# A minibinder against a YwqK family antitoxin

The target was a YwqK family antitoxin from Rhodospirillales, or possibly one domain of that protein. Its site was a surface of β-strands and adjoining loops, where aliphatic and aromatic side chains lay among polar and charged ones. Every structure and binding effect described here was predicted by computation, not measured.

Target sequence: MRILYYFIRYTFKIKFRFSILFLIYFYPLDFGFAESILIDDLVMREGKYYKIFSNTPFTGHVTGILNGKIKDGKWEGIWKHFYKNGPLGSKIYYENGKKEGPFETYHGNGQVLSRGNYKNGLLHGILEIYDIHGKLKVQRFFKNGSENIQK

Starting binder: MDLEKIKERIFKLFGKDLPKAIASIIEIIGSNEPKEKKRKILEEIAEYIKKNEDYEFLYYFIMH

Here is the predicted structure of the unmutated complex.
């Protein structure tokens, strides 16, 4: 079933007659699967993640107790880290390798430990920190990573 | 701000009062201290946390 490859290529004004028969011969190629890897099997070079023997920035899924996506060597989307005994420890959003948007961290019992927001990798807005019983213990205000005390 | 004293307080607070430990880390992050001085102290705190496997997720919170 090589026909599928031609279907992908026809949008580049490729002559249709190269077409169905050509795709049939290349049928075995898989599409859409993200490569999965452990974070410890990646190396950081010049601000990007690579597989140890690759010159191409990694794109795929990091699996395990720390998991999330990497796109072109940079953390992307939701990243999660779990306690060793199973519960969620943290949930942090990334965009192009920078923390961006809401985050939460948790106590081992599932109660929120901290919550806040990042903008361009910097704390921004309200930061809340809770004890293990759900009581708010600390509230701080940030703008561009610096504490901003409202008057 | 005496970052070494705050660091020592953070180490004592882990396992005893986690909210206060985290608040003290955030105080360092949000302080007006020189960027390189903060980075050095935060790296020391992050390495301490990494050795405590119960809070390894905080290492990534601080370093990434």
């Amino acid at each position: 079933m090589r026909i599928l490859y031609y279907f992908i290529r026809y949008t580049f004004k490729i002559k249709f007659r190269f077409s169905i028969l050509f795709l049939i011969y290349f049928y075995p190629l898989d599409f859409g699967f993200a490569e999965s890897i452990l974070i410890d099997d990646l190396v950081m070079r010049e601000g990007k993640y690579y597989k140890i023997f690759s010159n191409t920035p990694f794109t795929g899924h990091v699996t395990g107790i720390l998991n999330g996506k990497i796109k072109d060597g940079k953390w992307e989307g939701i990243w999660k880290h779990f306690y060793k005994n199973g519960p969620l420890g943290s949930k942090i959003y990334y965009e192009n390798g920078k923390k961006e948007g809401p985050f939460e961290t948790y106590h081992g019992n599932g109660q929120v430990l901290s919550r806040g927001n990042y903008k361009n990798g910097l704390l921004h807005g309200i930061l809340e920190i809770y004890d293990i019983h759900g009581k708010l213990k600390v509230q701080r205000f940030f703008k561009n990573g610096s504490e901003n005390i409202q008057k | 701000m005496d970052l070494e004293k705050i660091k020592e307080r953070i180490f004592k607070l882990f396992g005893k009062d986690l909210p206060k430990a985290i608040a003290s880390i955030i105080e360092i992050i949000g302080s007006n201290e020189p960027k390189e001085k903060k980075r050095k102290i935060l790296e020391e705190i992050a390495e301490y946390i990494k050795k405590n496997e119960d809070y390894e997720f905080l290492y990534y919170f601080i370093m990434h």

The 64-residue binder addressed the site mainly through helices 2 and 4. Each candidate was made from, and compared with, the best design so far, called the parent. All substitutions were in the binder.

## 1. I29F+F57I

Ile29, in helix 2, grazed the target's Leu123 and Gly145, while Phe57, in helix 4, lay against target His81, Tyr83, Gly89, Ser90 and Thr105. The candidate underperformed in silico and could not be placed reliably on the target. Added bulk at 29 or a β-branched side chain at 57 may have spoiled the fit.

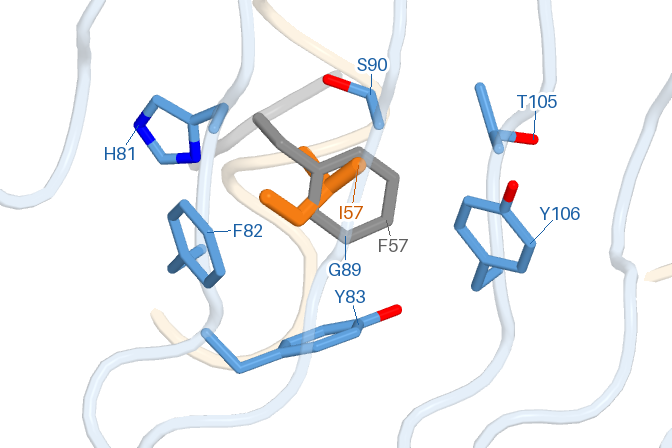
F57I near target His81, Tyr83 and Thr105, with the old side chain gray, the new one orange and target residues blue. Throughout, dashed lines are the polar contacts of just the one model drawn; the description keeps to bonds found in a majority of the models.

## 2. I22V

Ile22, in helix 2, packed against the target's Leu113 and Ile129. Valine performed about as well in silico and was not retained. It reached Leu113 but not Ile129, and binder Glu53 lost its salt bridge to target Lys84. A slightly shorter hydrophobic side chain apparently sufficed.

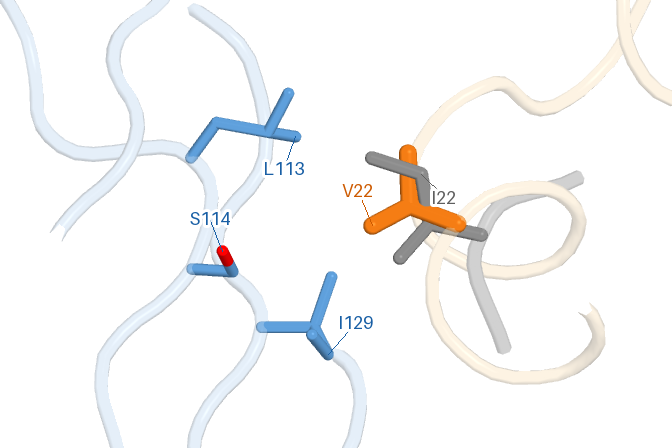
I22V beside target Leu113 and Ile129.

## 3. E56L

Glu56, in helix 4, rested on the target's His81. The candidate was level with the parent in silico, so the parent stayed. Leucine only brushed His81, and helix 2 exchanged some contacts for others. The acidic group seemed dispensable.

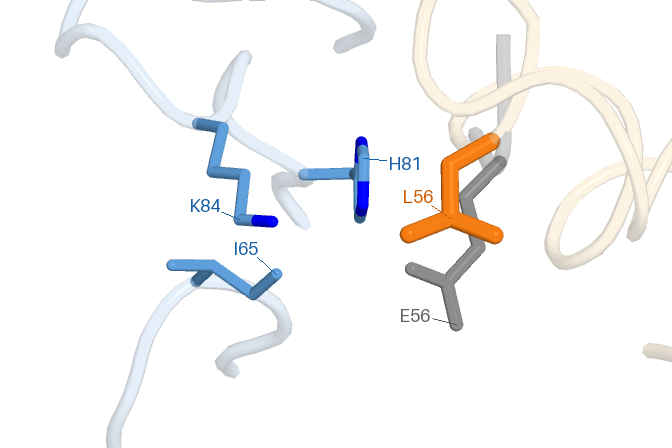
E56L with target Ile65, His81 and Lys84.

## 4. A23V+I26L

In helix 2, Ala23 touched the target's Val138, and Ile26 its Leu127 and Phe142. In silico the pair made little difference and was set aside. Val23 kept the Val138 contact, while Leu26 sat loosely near target Leu123, Leu127 and Ile129. The salt bridge to Lys84 again disappeared. This nonpolar patch appeared to tolerate modest changes of shape.

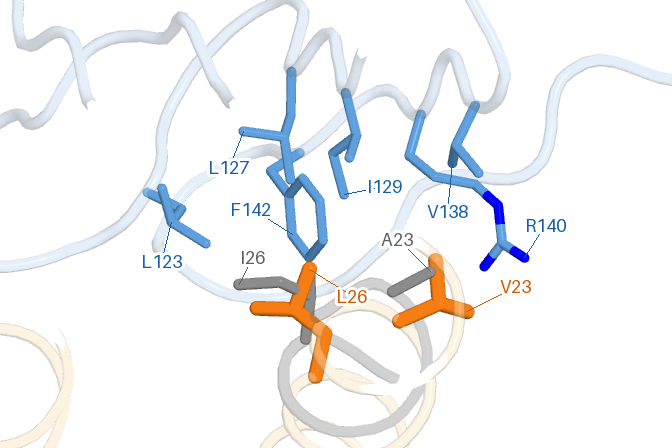
A23V and I26L among target Leu123, Leu127, Ile129 and Val138.

## 5. I29P+E53Q

Ile29 lay lightly against target Leu123 and Gly145, and Glu53, in a loop, formed the salt bridge to target Lys84. This candidate underperformed by a wide margin in silico, with no dependable pose. Proline lacks an amide hydrogen and may have disrupted helix 2. Glutamine also removed a charge, although the salt bridge had lapsed before at little cost.

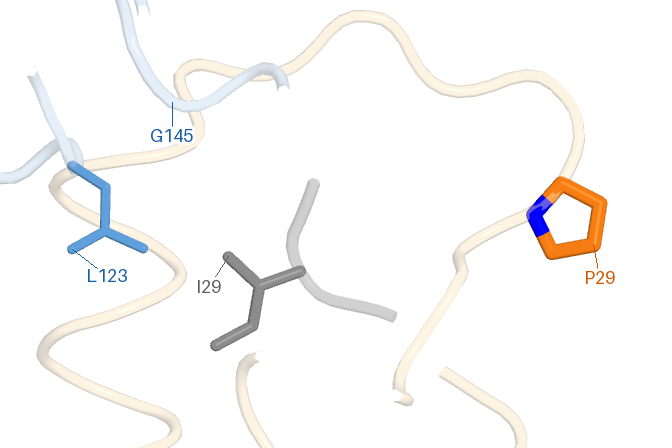
I29P, laid onto the parent's pose, near target Leu123 and Gly145.

## 6. I29F+E56K

The same marginal Ile29 was replaced together with Glu56, the neighbor of target His81. The combination underperformed in silico. Phe29 merely skimmed target Lys99, Leu123 and Gly145, while Lys56 left His81 and barely reached target Asp40. The ring found no firm packing, and a positive charge may have been unwelcome near the target's Lys84.

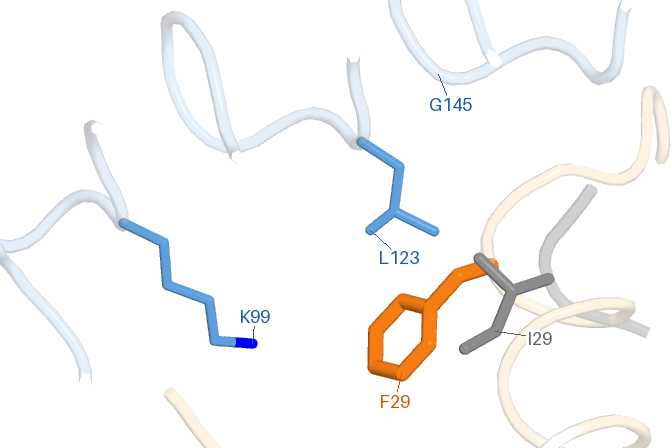
I29F near target Lys99, Leu123 and Gly145.

## 7. I26R

Ile26 lay on the target's nonpolar Leu127 and Phe142. With arginine, the candidate greatly underperformed in silico and yielded no trustworthy pose. Since leucine had been tolerated, the likely cause was the cost of placing a long, charged side chain in a hydrophobic patch.

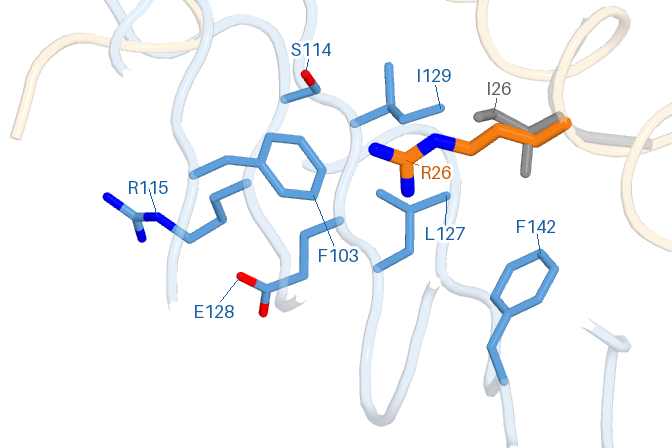
I26R, laid onto the parent's pose, among target Phe103, Leu127, Ile129 and Phe142.

## 8. D54N

Asp54, in the loop before helix 4, made only glancing contact with target Tyr83. The in silico result was essentially unchanged, and the parent was kept. Asparagine made the same faint contact, while binder His64 lost a hydrogen bond to target Tyr49. The charge at 54 seemed to matter little.

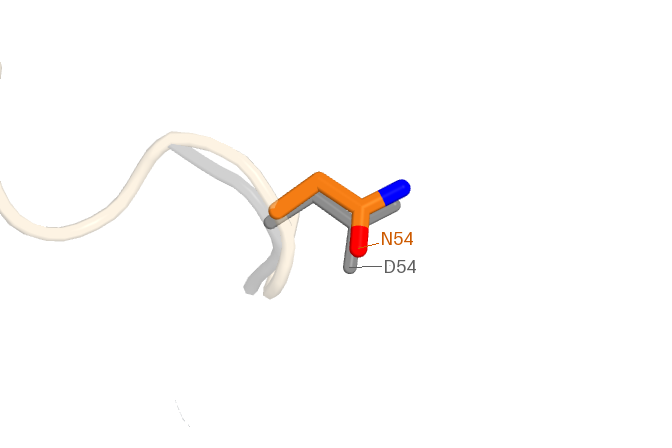
D54N, with no target residue close enough to be drawn.

## 9. K12E+E53D

Lys12, in helix 1, had no persistent target contact, whereas Glu53 packed against and paired with target Lys84. The candidate outperformed the parent in silico and replaced it.

Glu12 remained off the interface, and the shorter Asp53 kept the salt bridge. Along helix 2, Ala23, Ile26 and Glu27 gained contacts with target Ile129, Phe103 and Arg140, respectively, while Leu18, Ile22 and Ile26 lost others. A more negative binder may have suited the site's basic residues, but neither substitution could be credited alone.

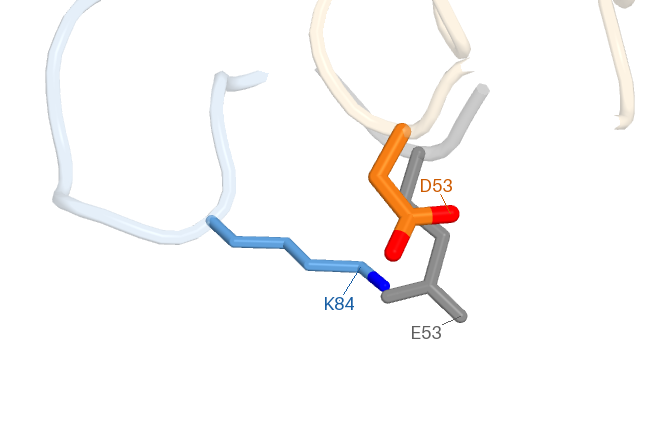
E53D beside target Lys84.

## 10. D53W+H64L

Asp53 paired with target Lys84. The terminal His64 hydrogen-bonded to target Tyr49, packed on Trp75 and made a backbone hydrogen bond with Lys99. Replacing both gave a candidate that underperformed in silico.

The pose shifted, and Trp53 found no lasting partner. Leu64 packed on target Phe103 and made backbone hydrogen bonds with Lys99 and Tyr118, but gave up Tyr49 and Trp75. The added hydrophobicity apparently did not repay the lost interactions.

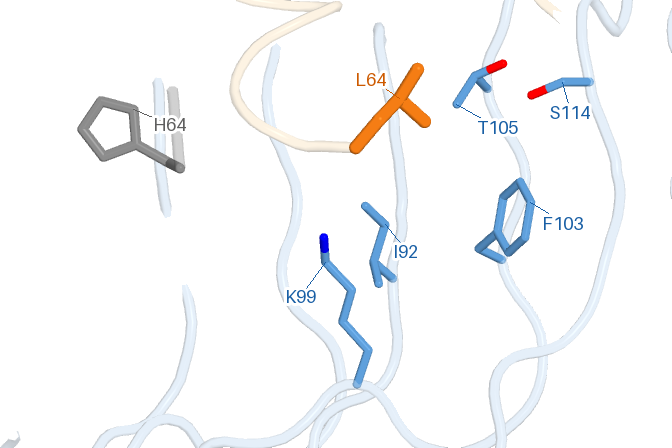
H64L, with the parent laid onto the new pose, near target Ile92, Lys99 and Phe103.

## 11. A23L+F57Y

Ala23 now touched target Ile129 and Val138, and Phe57 still covered the patch around Gly89. In silico, this enlargement of both underperformed. Leu23 additionally reached target Arg140, and Tyr57 added a hydrogen bond to the backbone of target Tyr106. However, binder Glu27 lost Arg140, Asn32 lost a hydrogen bond to target Ser146, and Glu56 lost His81. The larger side chains may have displaced their neighbors.

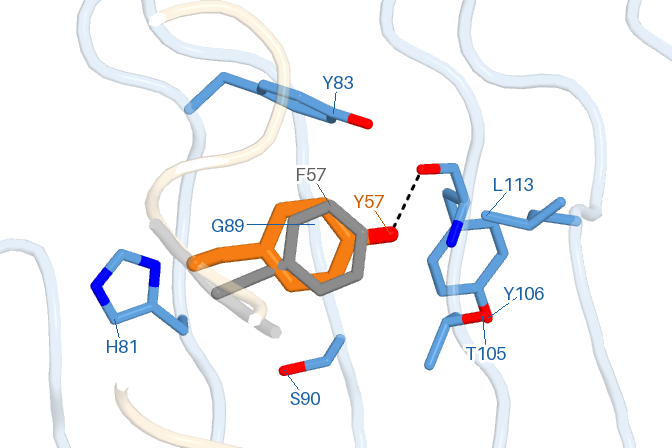
F57Y with target His81, Tyr83, Thr105 and Tyr106.

## 12. F61M

Phe61, in helix 4, packed against target Ile92, Lys99, Phe103, Thr105 and Tyr118. Methionine outperformed it in silico, and this candidate became the parent. Met61 kept Ile92, Phe103, Tyr118 and a backbone hydrogen bond with Lys99, but no longer packed on Lys99 or Thr105. No new contact explained the gain; perhaps a flexible chain fitted the hydrophobic core of this patch better than a rigid ring.

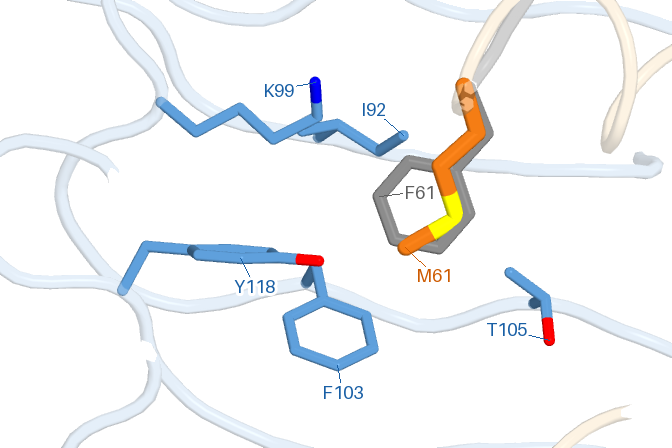
F61M among target Ile92, Phe103 and Tyr118.

## 13. I22A

In this parent, Ile22 packed only on target Leu113. Alanine underperformed in silico. It still touched Leu113, but binder Pro19 and Ala23 lost target Lys137 and Val138, respectively. Given that valine had been tolerated, a methyl group was probably too small to seat this part of helix 2.

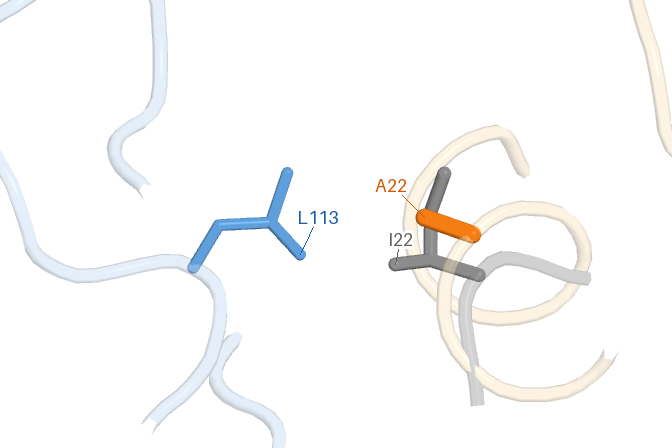
I22A beside target Leu113.

## 14. E56Q+F57L

Glu56 leaned on target His81, and Phe57 spanned His81, Tyr83, Gly89, Ser90 and Thr105. The candidate roughly matched the parent in silico and was not adopted. Gln56 moved to target Tyr83 and Lys84, hydrogen-bonding to the latter's backbone, while Leu57 retained Tyr83, Gly89 and Thr105. An aromatic ring at 57 thus appeared unnecessary, at least alongside Gln56.

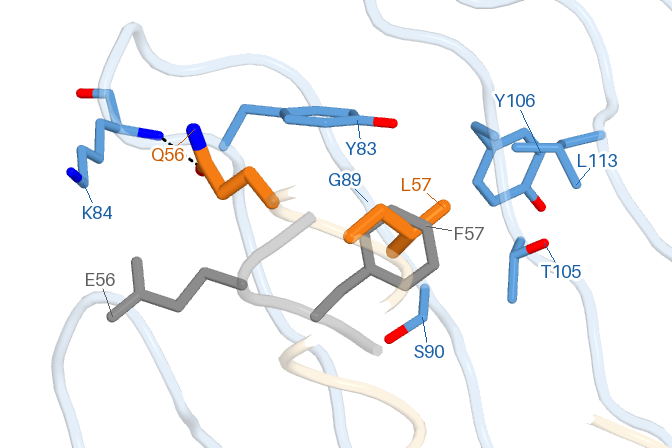
E56Q and F57L near target Tyr83, Lys84, Gly89 and Thr105.

## 15. I22T+E56R

Ile22 contacted target Leu113, and Glu56 target His81. Together the substitutions underperformed in silico. Both contacts survived, but Arg56 brought its positive charge close to target Lys84, and binder Phe57 lost Gly89 and Ser90. Repulsion would agree with the earlier Lys56 candidate, though threonine's hydroxyl beside a leucine could also have been responsible.

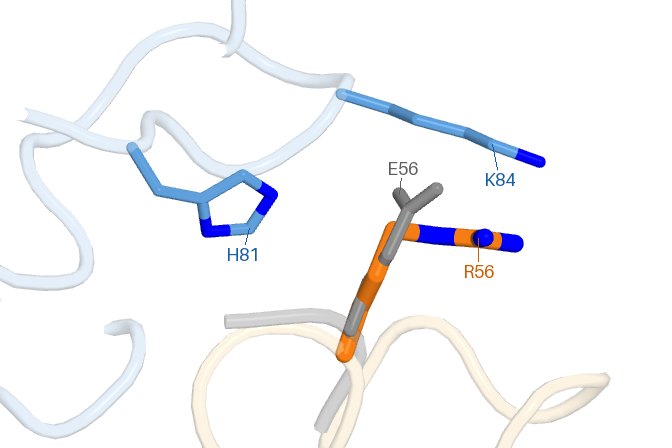
E56R with target His81 and Lys84.

## 16. P19I

Pro19, in helix 2, packed on target Asp131 and Lys137. Isoleucine neither outperformed nor underperformed it in silico, and proline stayed. Ile19 added target Ile129, but the pose shifted. Ala23 lost Ile129, and Ile26 traded target Phe103 and Leu123 for Phe142. The gains and losses seemed to cancel.

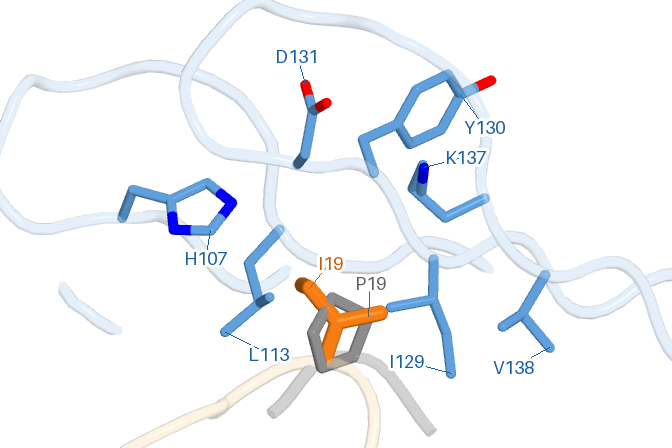
P19I near target Ile129, Asp131 and Lys137.

## 17. D54E+F57P

Asp54 grazed target Tyr83, and Phe57 occupied the patch from His81 to Thr105. This pair outperformed the parent in silico and was retained.

Glu54 still barely met Tyr83, while Pro57 kept His81, Tyr83, Gly89 and Thr105, losing Ser90. Binder Pro19 and Ile22 both picked up target Ile129. Proline is often tolerated near the start of a helix, and its compact ring may have allowed a closer fit, although its effect was not separated from that of Glu54.

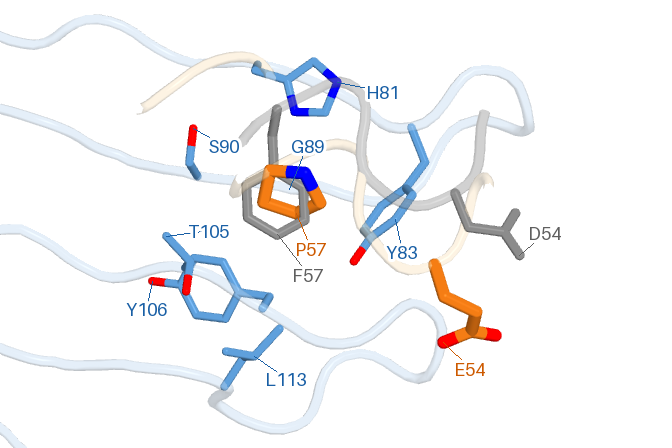
D54E and F57P with target His81, Tyr83, Gly89 and Thr105.

## The resulting design

The best design carried K12E+E53D+D54E+F57P+F61M. It far outperformed the starting binder in silico, and its interface was predicted with confidence.

Final binder: MDLEKIKERIFELFGKDLPKAIASIIEIIGSNEPKEKKRKILEEIAEYIKKNDEYEPLYYMIMH

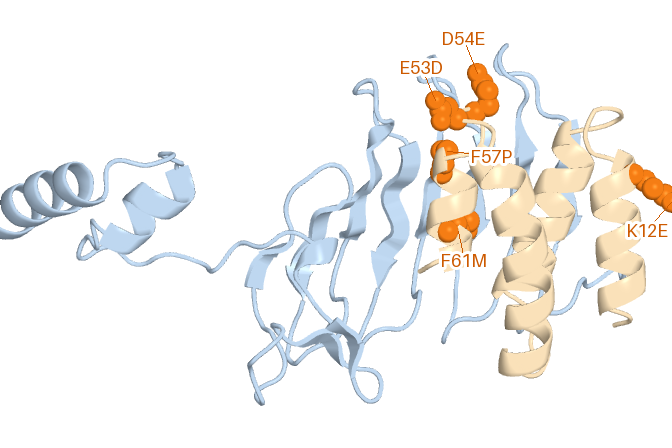
The final complex, with the target pale blue, the binder pale orange and the side chains that differed from the start as orange spheres.

## What the predictions favored

On helix 2, the predictions favored moderately sized nonpolar side chains: isoleucine or valine at 22 against target Leu113, and isoleucine or leucine at 26 near target Leu123 and Leu127. Pro19 and Ala23 completed the cover over target Ile129, Lys137 and Val138, and Glu27 paired with target Arg140.

On helix 4, they favored methionine at 61 against target Ile92, Phe103 and Tyr118, and compact proline at 57, accompanied by Glu54, over target Gly89 and Thr105. Near target Lys84, the preference appeared to be aspartate at 53 and an acidic or neutral residue at 56. Tyr60, never varied, packed on target Leu66 and His81, and His64 lay against Leu66 and Trp75.

The clearest things to avoid were arginine at 26 and alanine at 22. Positive charge at 56, proline or phenylalanine at 29, and the pairs D53W+H64L and A23L+F57Y were also disfavored, though none of these substitutions was tested alone. Throughout, extra contacts did not guarantee better predicted binding.